Fitting a Nanobody to a Bacteroidales Conserved Domain Protein

How can one binder satisfy a surface that mixes charged, polar and greasy groups? The site considered here, on a conserved domain protein from Bacteroidales, spans a helix and neighbouring loop and strand segments. Its arginines and polar groups are costly to bury without partners, while its aromatic rings and hydrocarbon side chains reward a close fit.

The target sequence, possibly one domain of the full protein, is: MMESDEIKSIQENLKDIQGVLSEIHGFMRDLKKDYSPVDESISLDSSMLAMLLNVSPTTVYRWRARNELPYTILSSGACAYRFDEVYVAVKCGRLRARGFNRIEALRTLSVYRDGIIRGCGFEAKEKDA

The starting binder, a nanobody of 121 residues, is: QVQLVESGGGLVQAGGSLRLSCAASGFTSDDLIMHWYRQAPGKEREWVAAIQYTGGVAHYADSVKGRFTISRDNAKNTVYLQMNSLKPEDTAVYYCNVEEVPDSGEIRNYWGQGTQVTVSA

None of these binders has been made or assayed, so every structure and every effect on binding is a computed prediction. Residues are numbered sequentially along each chain rather than by an antibody scheme, and CDR1, CDR2 and CDR3 are the nanobody's binding loops. Each candidate makes one mutation in the running best and is compared with it. The first running best is the starting binder, which has no reliably predicted position on the target.

1. Problem: What happens when Ala50Tyr replaces a methyl group with a large aromatic side chain in CDR2? Solution: The candidate is expected to be a weaker binder. Neither version settles into a credible pose, so contacts cannot explain the difference. The running best keeps Ala50.

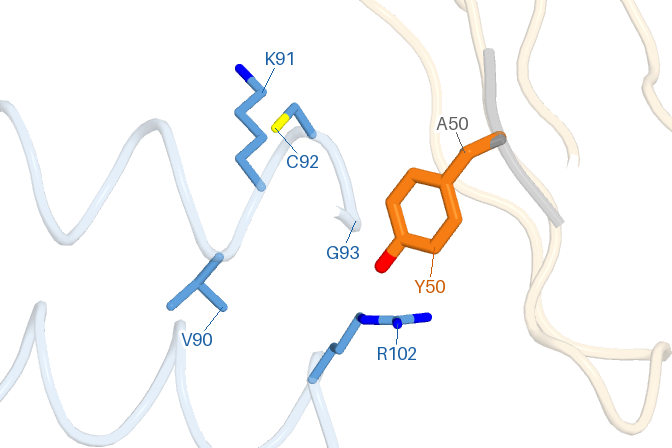
Ala50Tyr, with the old binder laid onto the new pose, shows the old side chain in gray, the new one in orange, and target residues including Val90, Lys91 and Arg102 in blue. In every panel, a dashed line is a polar contact in that particular model; the text counts only contacts that most of the models share.

2. Problem: How does Thr54Ile, which removes a hydroxyl and adds hydrocarbon in CDR2, affect the design? Solution: The modelled interface improves, and this candidate becomes the running best. A credible pose now appears, with Ile54 grazing the target's Ala65 and Arg66. A nonpolar side chain may suit the alanine methyl and the arginine's hydrocarbon stem, although so light a touch hardly explains the whole gain.

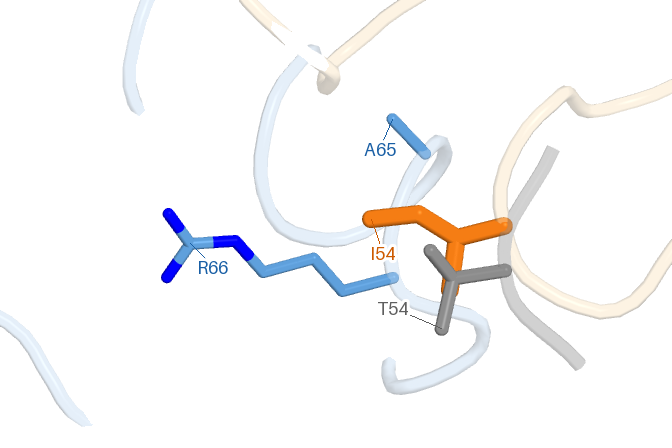
Thr54Ile is shown with target residues Ala65 and Arg66.

3. Problem: What follows from Gly105Ser, which adds a small polar side chain to CDR3? Solution: A much weaker binder is expected. Gly105 makes a backbone hydrogen bond to the target's Thr58, whereas the serine version cannot be placed reliably. Glycine allows backbone angles and close approaches that other residues resist, and the loop may need that freedom. Gly105 stays.

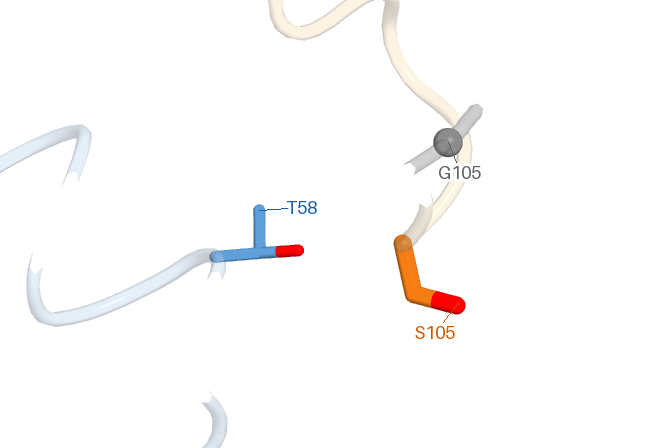
Gly105Ser is shown with target residue Thr58.

4. Problem: Ile33Thr keeps a branched side chain in CDR1 but makes it smaller and more polar. How does it fare? Solution: The modelled interface deteriorates sharply. Ile33 packs against the target's Tyr61 and Ala65, and its backbone hydrogen-bonds to Tyr61. With threonine, the pose becomes uncertain. The backbone groups are unchanged, so the likely cause is poorer nonpolar cover for this face of the helix. Ile33 is retained.

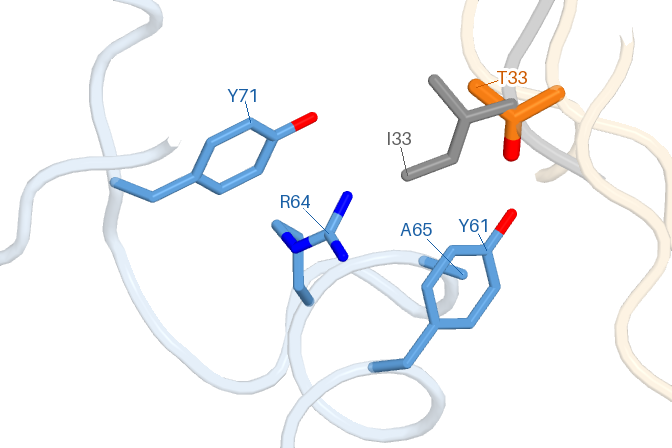
Ile33Thr is shown with target residues Tyr61, Arg64, Ala65 and Tyr71.

5. Problem: What is the effect of Ile107Gln, which puts an amide in place of branched hydrocarbon in CDR3? Solution: This candidate is expected to be a weaker binder and is set aside. Ile107 rests against the target's Thr58 and Tyr61, while glutamine leaves no dependable pose. The threonine methyl and tyrosine ring probably prefer a hydrophobic neighbour to an amide that needs hydrogen-bond partners.

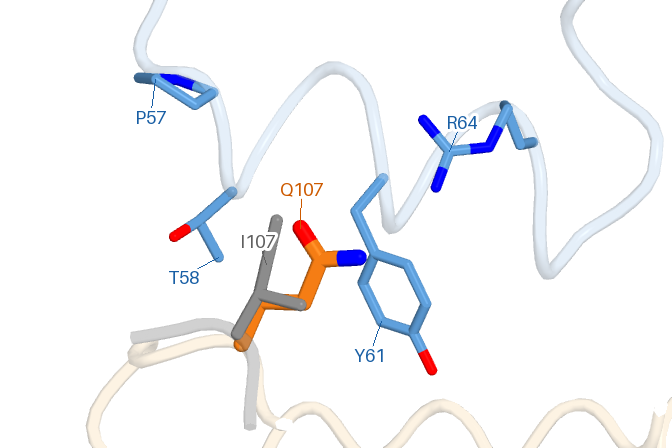
Ile107Gln is shown with target residues Pro57, Thr58, Tyr61 and Arg64.

6. Problem: Gln52Met gives CDR2 a nonpolar side chain of similar length. What results? Solution: The modelled interface deteriorates greatly. Gln52 hydrogen-bonds to the target's Tyr71 and to the backbone of its Arg64 and Ala65. Methionine cannot replace those bonds, and the model no longer places the binder with confidence. This spot at the end of the helix seems to need some polar character. The running best is unchanged.

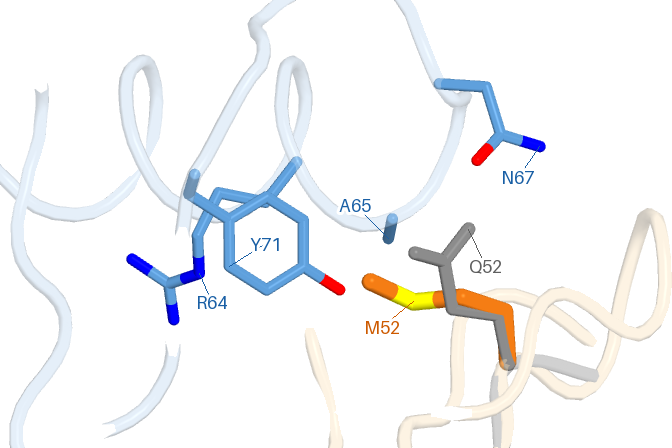
Gln52Met, with the variant laid onto the earlier design's pose, is shown with target residues Arg64, Ala65, Asn67 and Tyr71.

7. Problem: How does the design respond to His59Leu, which trades a polar ring for an aliphatic side chain in CDR2? Solution: Predicted binding is far weaker, so His59 stays. The histidine packs against the target's Tyr71 and Ile73 and also hydrogen-bonds to Tyr71. The leucine candidate has no trustworthy pose. Leucine offers neither a flat ring nor a hydrogen-bonding group, and either loss could matter.

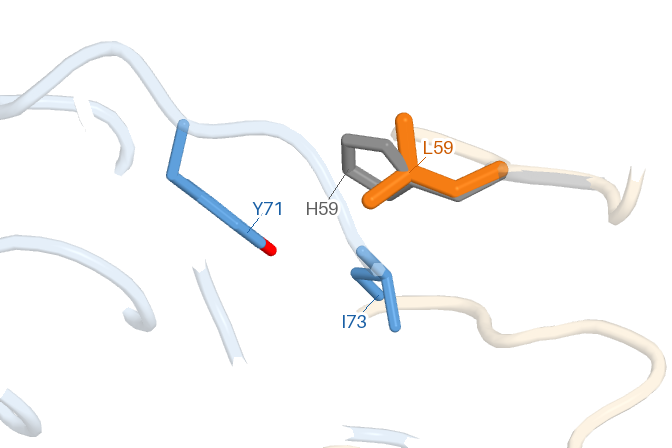
His59Leu, with the variant laid onto the earlier design's pose, is shown with target residues Tyr71 and Ile73.

8. Problem: What does Pro102Arg do by placing a long, positive side chain in CDR3? Solution: It is expected to give a much weaker binder and is not kept. Pro102 only brushes the target's Arg62, yet the pose becomes unreliable without it. That small contact explains little. Proline restricts its own backbone, so it may be holding the loop in a useful shape.

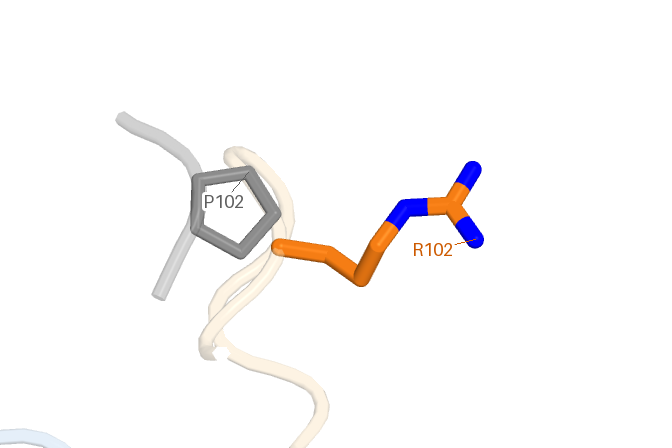
Pro102Arg is shown with no target residue close enough to be drawn.

9. Problem: Gln52Thr puts a short, branched alcohol at this CDR2 position. What is the outcome? Solution: The modelled interface improves greatly, making this the running best. Glutamine's hydrogen bonds to the target's Tyr71 and the backbone of Arg64 and Ala65 disappear. Thr52 instead packs against target residues Ala65 and Asn67 and hydrogen-bonds to Asn67. The binder's Ile54 also gains a backbone hydrogen bond to Asn67. A compact side chain with both a methyl and a hydroxyl plausibly lets CDR2 sit more snugly here.

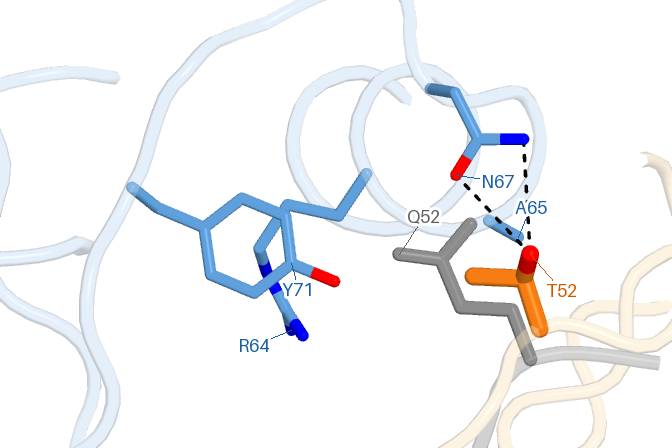
Gln52Thr is shown with target residues Arg64, Ala65, Asn67 and Tyr71.

10. Problem: What comes of His35Ile, which exchanges a polar ring for branched hydrocarbon in CDR1? Solution: The candidate is expected to be a far weaker binder, and His35 remains. Histidine lightly touches the target's Ile73, while isoleucine makes no lasting contact. Elsewhere, the binder's Tyr37 loses its packing against target Gly77, and its Trp47 loses a backbone-to-backbone hydrogen bond with target Ser75. New contacts, from Trp47 to the target's Leu74 backbone and from the binder's Asp31 to target Arg62, evidently do not compensate. His35 may help seat the neighbouring framework residues.

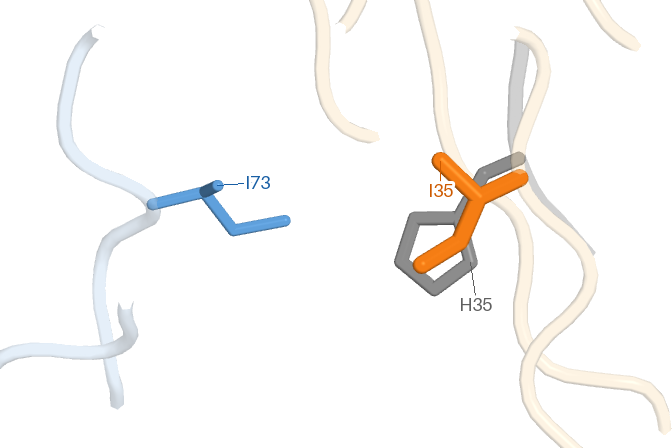
His35Ile is shown with target residue Ile73.

11. Problem: How does a negative charge in CDR3, introduced by Pro102Glu, affect the design? Solution: The modelled interface deteriorates severely. Pro102 skims the target's Arg62, but glutamate forms no steady contact with that arginine or any other target residue. The pose shifts, and the binder's Ile107 stops packing against target Thr58. Since both charges fare badly here, loss of proline's shape is a likelier cause than the sign of the charge. Pro102 stays.

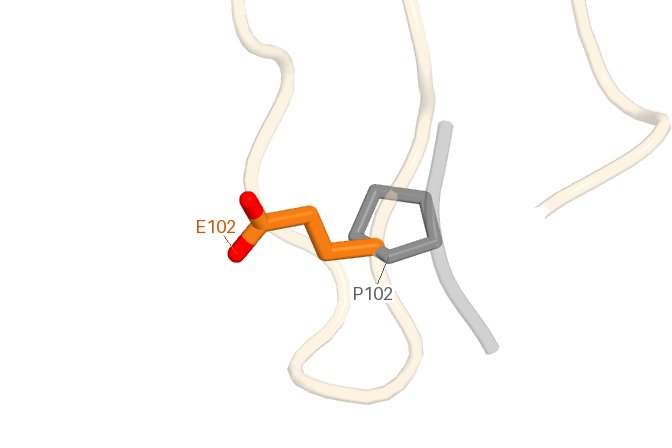
Pro102Glu, with the old binder laid onto the new pose, is shown with no target residue close enough to be drawn.

12. Problem: Ile107Leu moves the branch point of a CDR3 side chain without changing its size. What follows? Solution: The modelled interface is about as good as before, and the running best keeps Ile107. Isoleucine packs against the target's Thr58 and Tyr61, whereas leucine retains only Tyr61. Together with the glutamine result, this suggests that hydrophobic contact with the tyrosine matters more than exact branching.

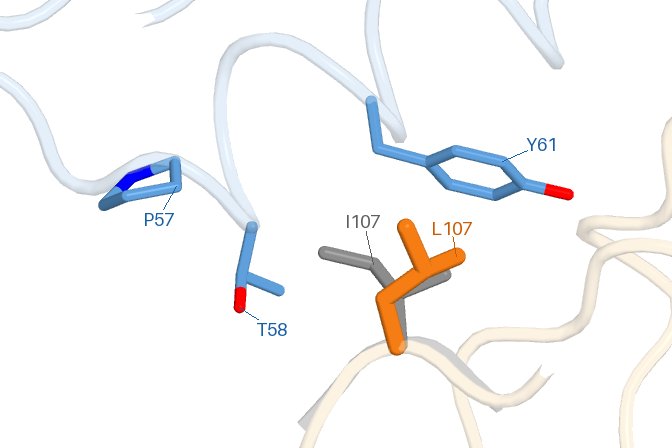
Ile107Leu is shown with target residues Pro57, Thr58 and Tyr61.

13. Problem: What happens when Thr52Asn places a short amide in CDR2? Solution: A much weaker binder is predicted, so Thr52 stays. Like threonine, Asn52 packs against the target's Ala65 and Asn67 and hydrogen-bonds to Asn67. It adds hydrogen bonds to target Tyr71 and the backbone of Arg64 and Ala65, while the binder's His59 gains one to the Tyr71 backbone. These contacts do not explain the loss. Both amides tried here trail threonine, perhaps because their extra bonds do not repay the cost of shedding water or fitting less comfortably.

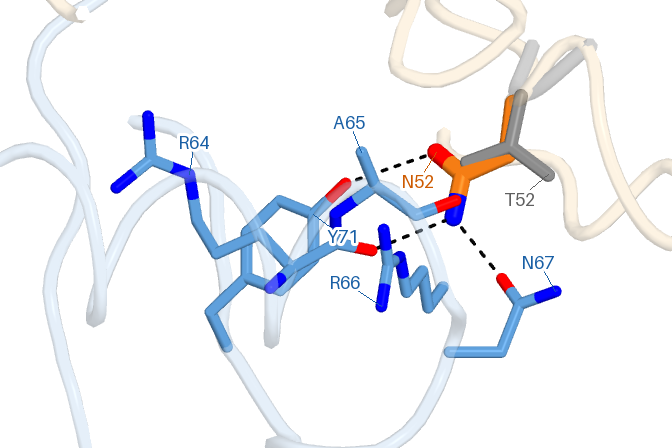
Thr52Asn is shown with target residues Arg64, Ala65, Arg66, Asn67 and Tyr71.

14. Problem: Val101Leu lengthens a hydrophobic side chain in CDR3. How does the candidate compare? Solution: It is expected to be a stronger binder and becomes the running best. Valine packs against the target's Thr58 and Tyr61, and leucine keeps both while reaching Arg62. The binder's Asp31 loses its salt bridge with that arginine. Broader packing along the helix apparently outweighs the lost ion pair.

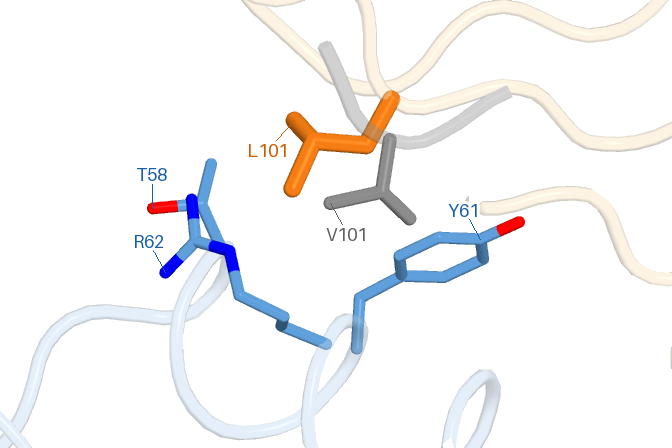
Val101Leu is shown with target residues Thr58, Tyr61 and Arg62.

15. Problem: What is the result of His35Arg, which brings a longer, charged side chain to CDR1? Solution: The modelled interface deteriorates greatly, and the mutation is dropped. Histidine's faint contact with the target's Ile73 vanishes, and arginine finds no steady partner on the target. The binder's Trp47 also stops packing against target Ser75. Both replacements at position 35 disturb Trp47, which supports an indirect, structural role for the histidine.

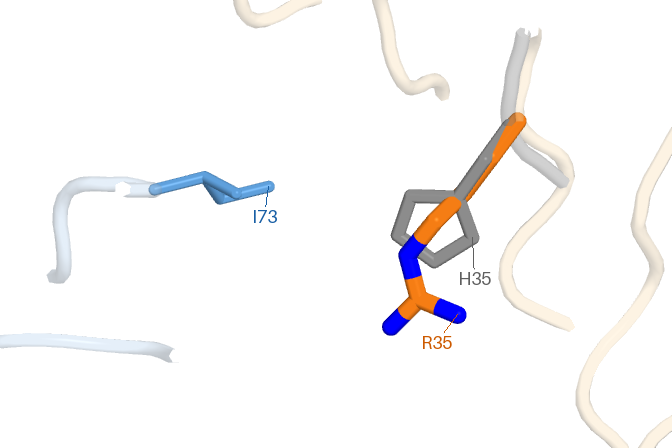
His35Arg is shown with target residue Ile73.

16. Problem: How does Leu32Tyr, which adds a phenolic ring to CDR1, fare? Solution: The expected result is a weaker binder, so Leu32 stays. Either side chain only grazes the target's Tyr61 and Ala65. The binder's Asp31 regains its salt bridge with target Arg62, and its His59 gains a hydrogen bond to target Tyr71. The contacts therefore leave the decline unexplained.

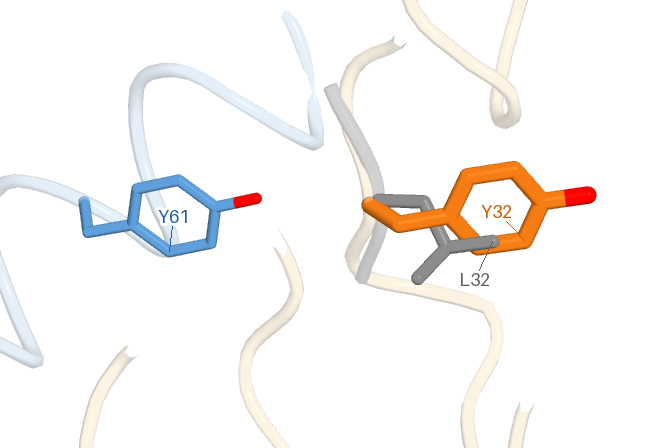
Leu32Tyr is shown with target residue Tyr61.

17. Problem: What does Leu32Arg do by placing a flexible, positive side chain in CDR1? Solution: Predicted binding is essentially unchanged, and the running best keeps leucine. Arginine has the same glancing contact with the target's Tyr61 and Ala65. The binder's Asp31 gains a salt bridge with target Arg62, while its Glu99 loses one with target Arg64. These changes may offset each other, and position 32 seems able to tolerate a positive charge.

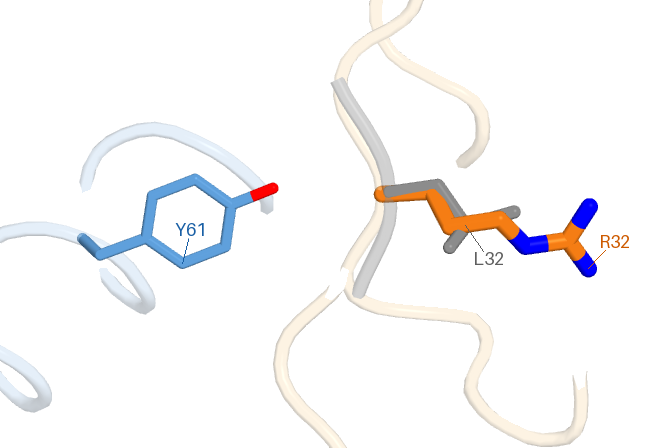
Leu32Arg is shown with target residue Tyr61.

18. Problem: What is the effect of Leu32Phe, which gives CDR1 a wholly nonpolar ring? Solution: The modelled interface deteriorates, and Leu32 is retained. Phenylalanine, like leucine, only skims the target's Tyr61 and Ala65, and the binder's Asp31 again pairs with target Arg62. The contacts offer no clear cause. Since both aromatic residues do worse while arginine is neutral, a rigid ring may fit this loop poorly.

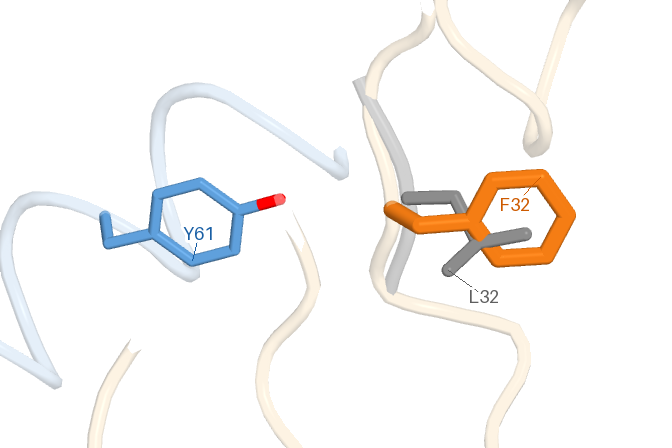
Leu32Phe is shown with target residue Tyr61.

The best design overall is candidate 14, which carries Gln52Thr, Thr54Ile and Val101Leu. It has a confidently modelled interface and is expected to be a far stronger binder than the starting nanobody.

Its sequence is: QVQLVESGGGLVQAGGSLRLSCAASGFTSDDLIMHWYRQAPGKEREWVAAITYIGGVAHYADSVKGRFTISRDNAKNTVYLQMNSLKPEDTAVYYCNVEELPDSGEIRNYWGQGTQVTVSA

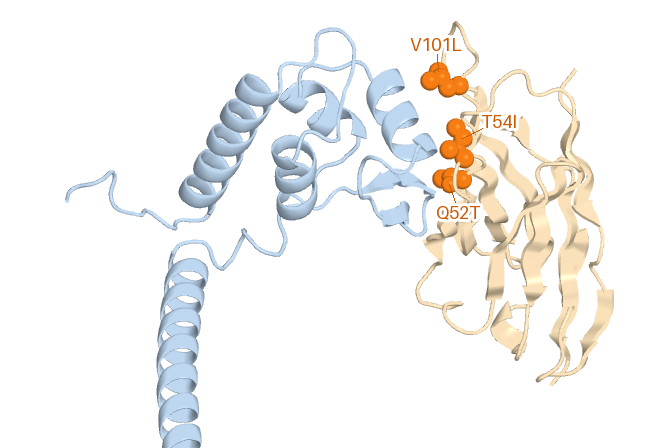
The whole final complex is shown with the target in pale blue, the binder in pale orange, and the side chains that differ from the start as orange spheres.

What does this target want from a binder? The predictions favor hydrophobic cover for its helix, centred on Tyr61. The binder's Ile33, Leu101 and Ile107 all pack against that residue, with Leu101 extending the cover from target Thr58 to Arg62. Acidic side chains complete this patch, with the binder's Asp31 pairing with target Arg66 and its Glu99 with target Arg64, though neither was mutated to test its value.

Around the target's Asn67, the predictions favor a compact threonine at binder position 52, supported by a backbone hydrogen bond from Ile54 and packing from Val57. Farther along, the binder's His59 suits target Tyr71 and Ile73, while framework residues Trp47 and Tyr37 meet target Ile73, Ser75 and Gly77.

The predictions also favor keeping the binder's His35, Pro102 and Gly105, probably for the shape they maintain. They disfavor the polar replacements tried at binder positions 33 and 107, methionine or an amide at 52, leucine at 59, tyrosine at 50 and aromatic rings at 32. On this surface, extra hydrogen bonds and salt bridges do not by themselves signal stronger predicted binding, and a well-fitting side chain appears to count for more.